The target is a metal-sensitive transcriptional regulator from Microbacteriaceae, or possibly one domain of it. The site is a largely helical surface toward its C-terminus, with nonpolar side chains bordered by polar ones.

Target sequence: MNESTETETAPHQHGYISNKDGYRKRLRRIEGQARGLQGMVTDEKYCIDILTQISAMTNALQSVALGLLDDHLNHCVVDAAAAGGEEADLKMREASAAIARLVRS

The starting binder, an 81-residue minibinder: MKKSDKRLVEFIDVNTDDIIEHVKRRKHIPKPILDFLENFTKFMLRIIKEIKKKHPTKETRKLLKQTKKLLKLVKKKRKKQ

Computed backbone of the complex, before any changes:
Amino acid sequence: MNESTETETAPHQHGYISNKDGYRKRLRRIEGQARGLQGMVTDEKYCIDILTQISAMTNALQSVALGLLDDHLNHCVVDAAAAGGEEADLKMREASAAIARLVRS
Amino acid sequence: MKKSDKRLVEFIDVNTDDIIEHVKRRKHIPKPILDFLENFTKFMLRIIKEIKKKHPTKETRKLLKQTKKLLKLVKKKRKKQ
């Protein structure tokens, strides 16, 4: 590895930042939406506008949850299938149950 | 067929059947769920393509066809909504 190269810092930043930093930024935006809802209630805003904001926030949270699940599935299911055994079987059944729950929600 | 491949085939079979059934029955599926289902189906499709390449059996061919059907169904559902 070349000690003078900036490339060493770039590879870790790209993958790490895309996963963790993106989720954190989306959650911070949702935090702001929740504060906005508090203000709307305080200001006695029109009920339908409050319901619309709640729906937007619910969808944003669902998107974060589904992104986390997608990341988990991409990293975990193939490894569990290869490992085998009771723990791996449990992980695969848990993944299937999470997907089933999601589809039914 | 390796045990790991058999586990993946069963995983894909169970999830593909379940998702097809629910996508057909629901009138409306929220966009985040449609996005997830498309990505997950593509993940399953990649796996079954590799397994079928190693083991071109009636079972793996059928599962590949079913998984492709699921991808089409998810895309069709998005357009209808």

The binder's first helix runs along target Ala81, Met92, Ser96 and Ile99, while its second faces target Leu66, Leu73 and Leu102. Every structure and binding outcome here is computed, and none has been measured.

## Variant 1

Binding-wise, the variant with p.Ile33Ala, p.Phe36Asn and p.Phe40Met is predicted to be severely impaired. No reliable complex emerges. The original side chains, all on the second helix, cover target Leu66, Leu69, Leu73, Ile99 and Leu102. Losing nonpolar bulk there probably hurts, though the substitutions cannot be separated.

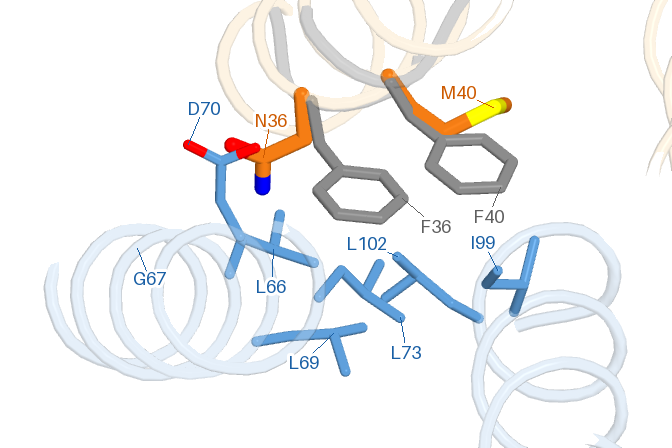
p.Phe36Asn and p.Phe40Met, overlaid on the earlier pose near target Leu66, Leu73 and Ile99, with old side chains gray, new ones orange and target residues blue. In every panel, a dashed line is a polar contact in that particular model; the description keeps to bonds found in a majority of the models.

## Variant 2

The prediction flags p.Asn15Phe, p.Arg26Ile and p.Phe36Tyr for a possible large affinity loss. The binder has no dependable placement. Phenylalanine cannot keep Asn15's hydrogen bond to target Ser96, isoleucine cannot keep Arg26's to the target backbone, and tyrosine may push a hydroxyl among the target's leucines. Any of these could contribute.

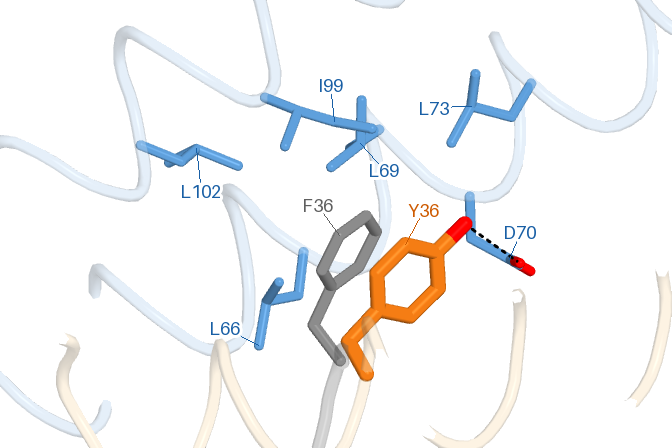
p.Phe36Tyr beside target Leu66, Leu69, Asp70 and Leu73.

## Variant 3

If p.Ser4Glu, p.Phe11Met and p.Phe40Ile are made, the binder is expected to bind far worse. Its position becomes uncertain. Ser4 only grazes the target, whereas Phe11 lies against target Val77, Met92, Ala95 and Ser96, and Phe40 against Leu73 and Ile99. Both replacements for the rings are nonpolar, so shape may matter too.

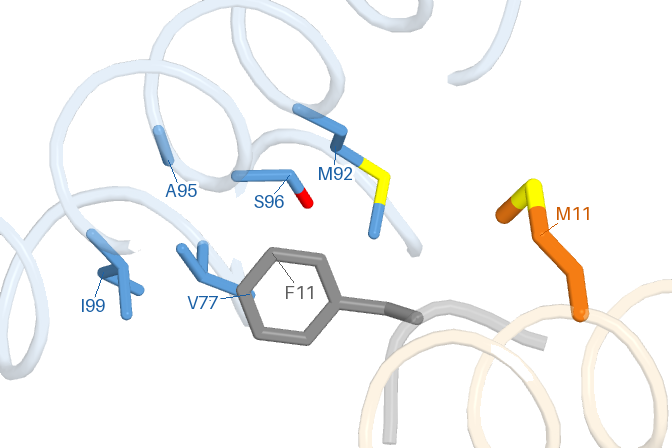
p.Phe11Met overlaid on the earlier pose, near target Val77, Met92 and Ala95.

## Variant 4

Predicted binding after p.Phe11His is, tentatively, much reduced. This substitution alone leaves the complex without a credible pose. Histidine keeps a flat ring but is smaller and polar, which presumably suits the surface around target Val77 and Met92 poorly.

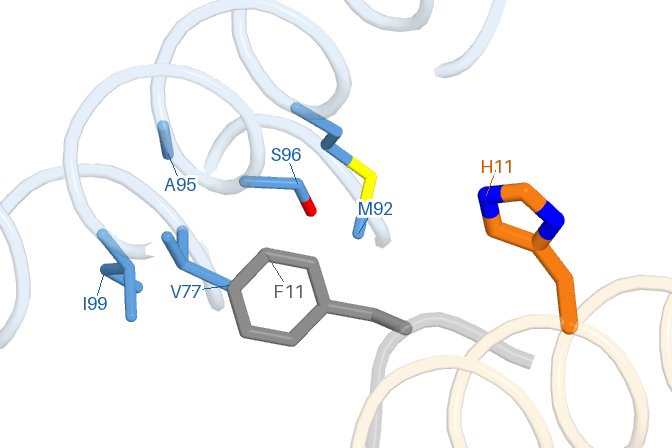
p.Phe11His overlaid on the earlier pose, near target Val77, Met92 and Ile99.

## Variant 5

Seemingly, the p.Phe40Asp variant's modelled affinity is far lower than that of the best design so far, still the starting one. No convincing complex forms. A carboxylate facing target Leu73 and Ile99 would shed water without compensation, and nearby target Asp70 might repel it.

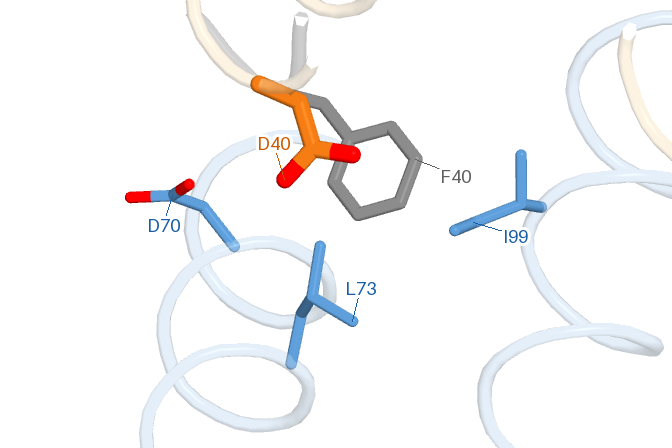
p.Phe40Asp near target Asp70, Leu73 and Ile99.

## Variant 6

Together, p.Ser4Ala, p.Asp18Thr and p.Ile33Lys favor binding in the prediction. Lys33 trades isoleucine's packing on target Gln62 and Leu102 for hydrogen bonds to the backbone of Leu102 and Ser105. An amine plausibly suits the exposed oxygens where the target chain ends. Thr18 gives up a salt bridge to target Arg104 and rests on Ala100, while Ala4 remains peripheral. None can be credited alone, and all three are carried forward.

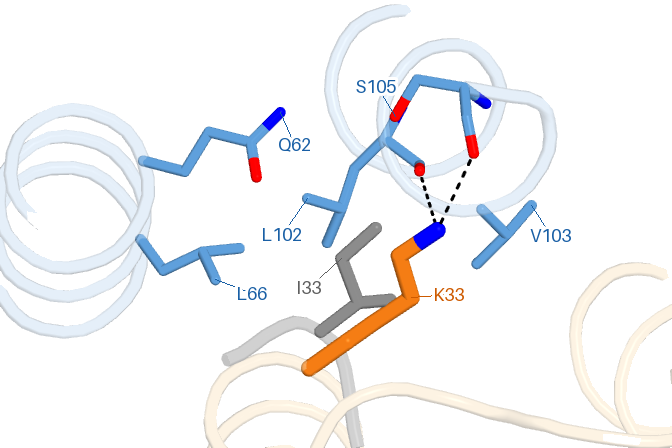
p.Ile33Lys near target Gln62, Leu102 and Ser105.

## Variant 7

Binding-wise, the p.Arg26Gln variant is predicted to be essentially unchanged. Arg26, in a binder loop, now hydrogen-bonds to the backbone of target Arg104, while glutamine makes no lasting contact. That bond appears dispensable, perhaps because water competes for it. Variant 6 remains the best design so far.

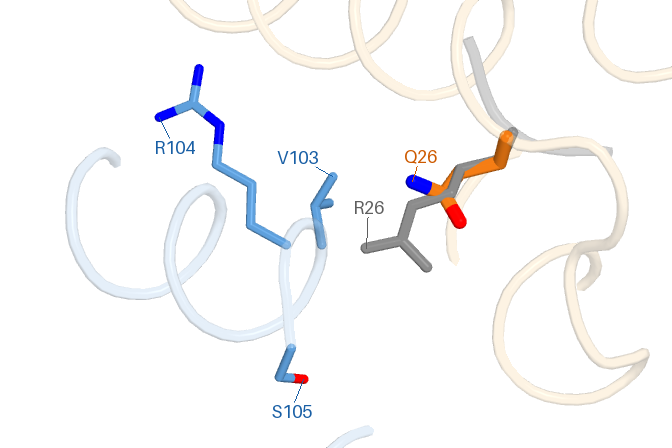
p.Arg26Gln near target Val103, Arg104 and Ser105.

## Variant 8

The prediction flags p.Arg26Ser, p.Lys33Met and p.Ile47Gly for a possible affinity loss. Met33 packs against target Leu66 and Leu102 but forfeits lysine's hydrogen bonds. Ser26 loses the bond to target Arg104, and Gly47 a glancing contact with Val78. Binder Arg7 and Leu8 also leave target Ala81. Since Arg26 seems expendable, the likelier causes are the lost amine or a helix loosened by glycine.

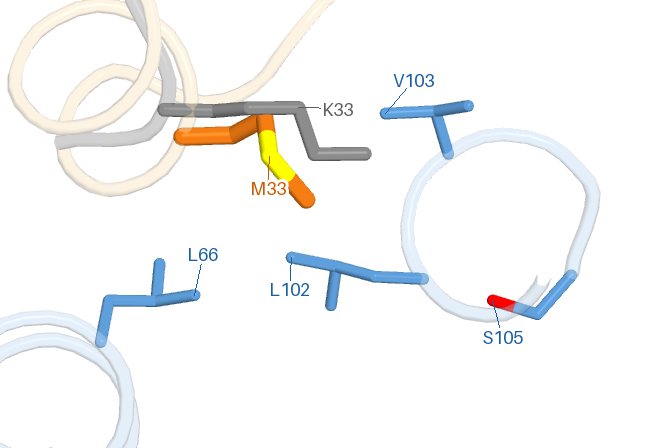
p.Lys33Met beside target Leu66, Leu102 and Ser105.

## Variant 9

If p.Ala4Thr, p.Leu8Phe and p.Lys33Tyr are made, the binder is expected to bind much worse. Tyr33, like methionine, swaps the backbone hydrogen bonds for packing on target Leu66 and Leu102. Thr4 loses touch with the target, position 8 moves from target Ala81 to Met92, and binder Arg7 shifts from Ala81 toward Gly85 and Ala88. The bulkier Phe8 may be displacing the first helix.

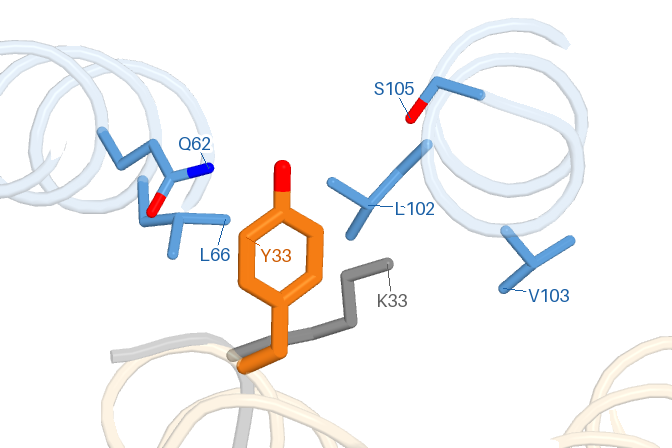
p.Lys33Tyr beside target Leu66, Leu102 and Ser105.

## Variant 10

Predicted binding after p.Arg26Asn, p.Phe40His and p.Arg46Lys is, tentatively, reduced. Asn26 drops the bond to target Arg104, and Lys46 a marginal contact with Asn74. His40 still meets target Leu73 and Ile99, so its polarity is a reasonable suspect, in keeping with the aspartate result.

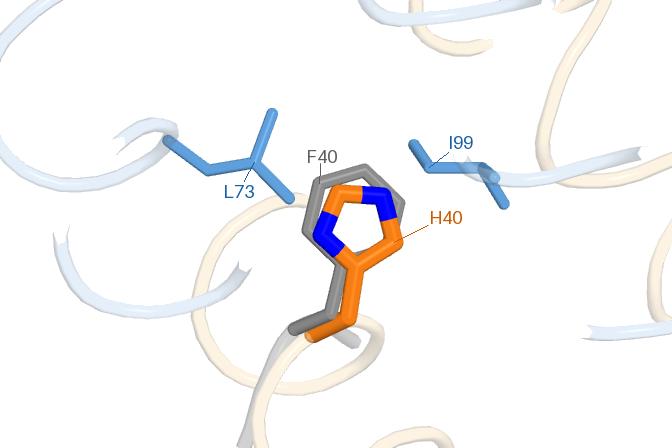
p.Phe40His against target Leu73 and Ile99.

## Variant 11

Seemingly, the p.Arg26Leu variant's computed affinity is about the same as that of the best design so far. Leucine brushes target Val103 instead of bonding to Arg104, and binder His22 loses a hydrogen bond to the Val103 backbone. Position 26 apparently tolerates polar and nonpolar side chains alike. Arginine stays.

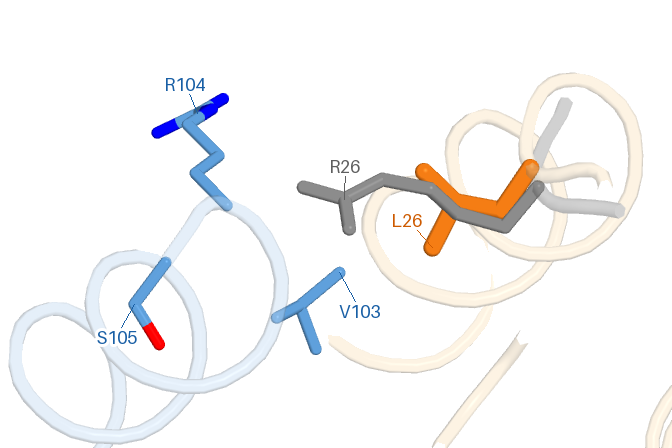
p.Arg26Leu near target Val103, Arg104 and Ser105.

## Variant 12

Together, p.Asn15His, p.Ile19Met and p.Arg46Met strongly disfavor binding in the prediction. His15 keeps the hydrogen bond to target Ser96 and adds packing on Ile99, Met19 moves from Ile99 to Val103, and Met46 loses a faint contact with Asn74. Binder Phe11 and Thr18 leave target Ala95 and Ala100, respectively. The first helix may sit less well, but the contacts do not explain so large a drop.

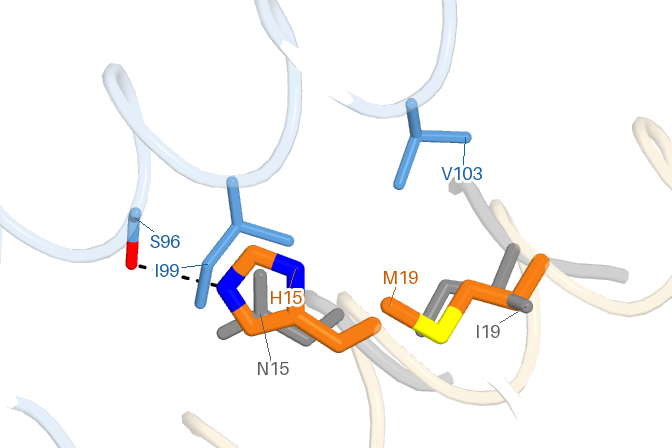
p.Asn15His and p.Ile19Met near target Ser96, Ile99 and Val103.

## Variant 13

Binding-wise, the variant with p.Ala4Glu, p.Phe36Pro and p.Phe43His is predicted to be badly impaired. No trustworthy pose remains. Proline removes the ring covering target Leu66, Leu69 and Leu73 and probably distorts the second helix. Histidine also brings polarity to Phe43's place against target Val77 and Val78, so the cause may be shared.

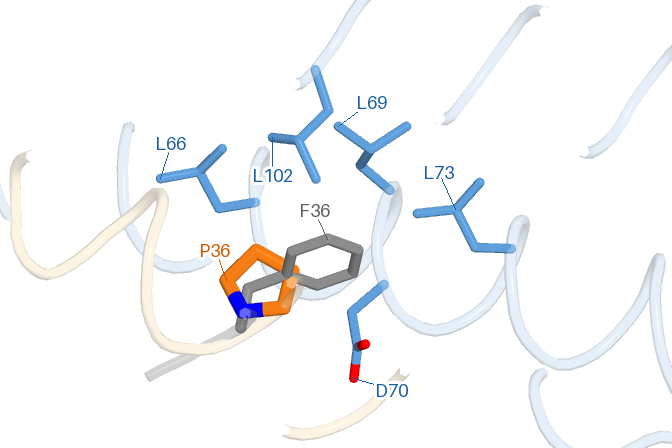
p.Phe36Pro near target Leu66, Leu69, Leu73 and Leu102.

## Variant 14

The prediction flags p.Leu8Ala, p.Phe11Tyr and p.Asn39Tyr for a possible major affinity loss. The binder cannot be placed reliably. Alanine shortens the side chain that reaches target Ala81, and Tyr39 adds bulk near target Asp70. Tyr11 would bring a hydroxyl toward target Val77 and Met92, which fits the intolerance of histidine there without proving the cause.

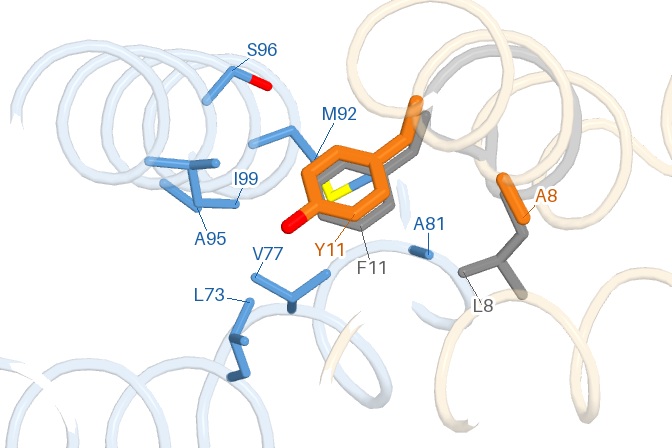
p.Phe11Tyr and p.Leu8Ala near target Val77, Ala81 and Met92.

## Variant 15

If p.Pro32Asn is made, the binder is expected to bind better. Proline only skims target Leu66, whereas asparagine packs against it and hydrogen-bonds to target Ser63. A small amide likely suits this boundary between polar and nonpolar surface. Here the gain belongs to a single substitution, which is added to those of variant 6.

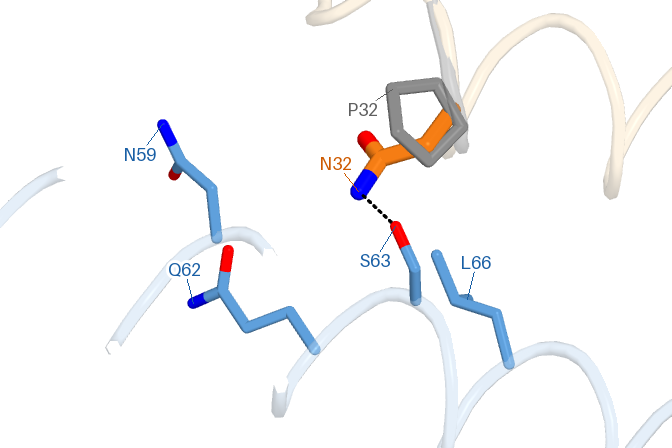
p.Pro32Asn beside target Ser63 and Leu66.

## Variant 16

Predicted binding after p.His22Val, p.Leu37Met and p.Phe40Leu is, tentatively, improved. Val22 keeps the packing on target Val103, and Met37 meets that residue more fully than leucine does. Leu40 holds target Ile99 without reaching Leu73, so position 40 need not be aromatic. Binder Ala4 and Arg7 also gain packing, on target Ala82 and on Ala88 and Met92, respectively. A better nonpolar fit around Val103 is plausible, though no substitution is isolated. All three are kept.

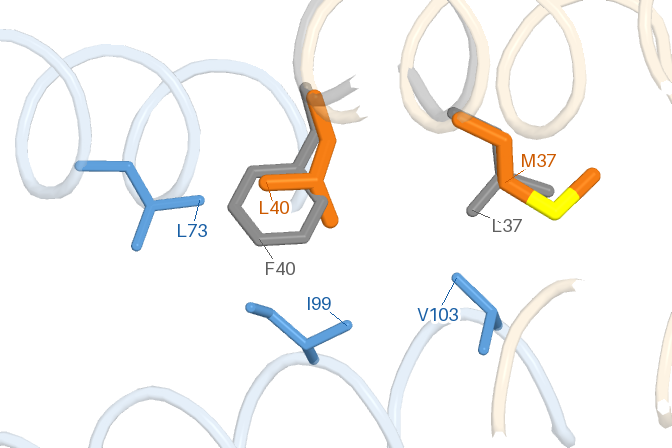
p.Phe40Leu and p.Leu37Met near target Leu73, Ile99 and Val103.

## What the target wants

Variant 16 is the best design overall: MKKADKRLVEFIDVNTDTIIEVVKRRKHIPKNKLDFMENLTKFMLRIIKEIKKKHPTKETRKLLKQTKKLLKLVKKKRKKQ

It carries p.Ser4Ala, p.Asp18Thr, p.His22Val, p.Pro32Asn, p.Ile33Lys, p.Leu37Met and p.Phe40Leu. Its interface is confidently modelled, and its predicted binding is far better than the starting design's.

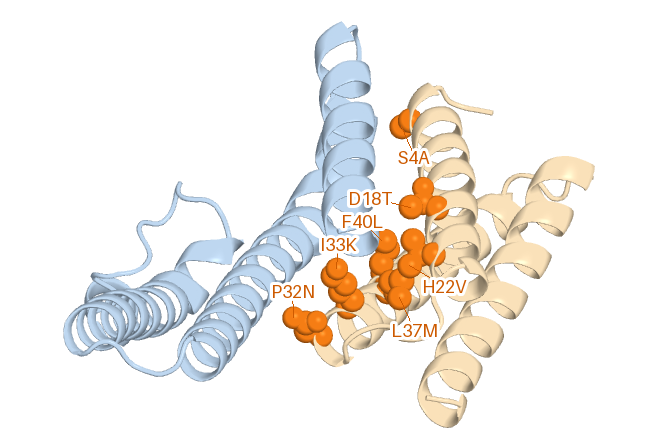
The final complex, with the target pale blue, the binder pale orange and side chains that differ from the start as orange spheres.

The predictions favor a nonpolar center. Binder Phe11 covers target Val77 and Met92, and position 40 needs a nonpolar side chain against target Ile99, with leucine serving in the final combination. Phe36, on the target's leucines, and Phe43, near Val77, are worth keeping, although they are only ever changed alongside other residues. Binder Val22 and Met37 extend this surface to target Val103.

Around that center, the favored designs make specific polar contacts: binder Asn32 with target Ser63, Lys33 with the target's terminal backbone, Asn15 with Ser96, and Arg7 with Asp89 and the Ala81 backbone. Binder position 26 is permissive.

The predictions argue most clearly against polar side chains at binder positions 11 and 40. With less certainty, they disfavor replacing Phe36, Leu8 or Ile19, trading Lys33 for methionine or tyrosine, and putting glycine or proline within the second helix.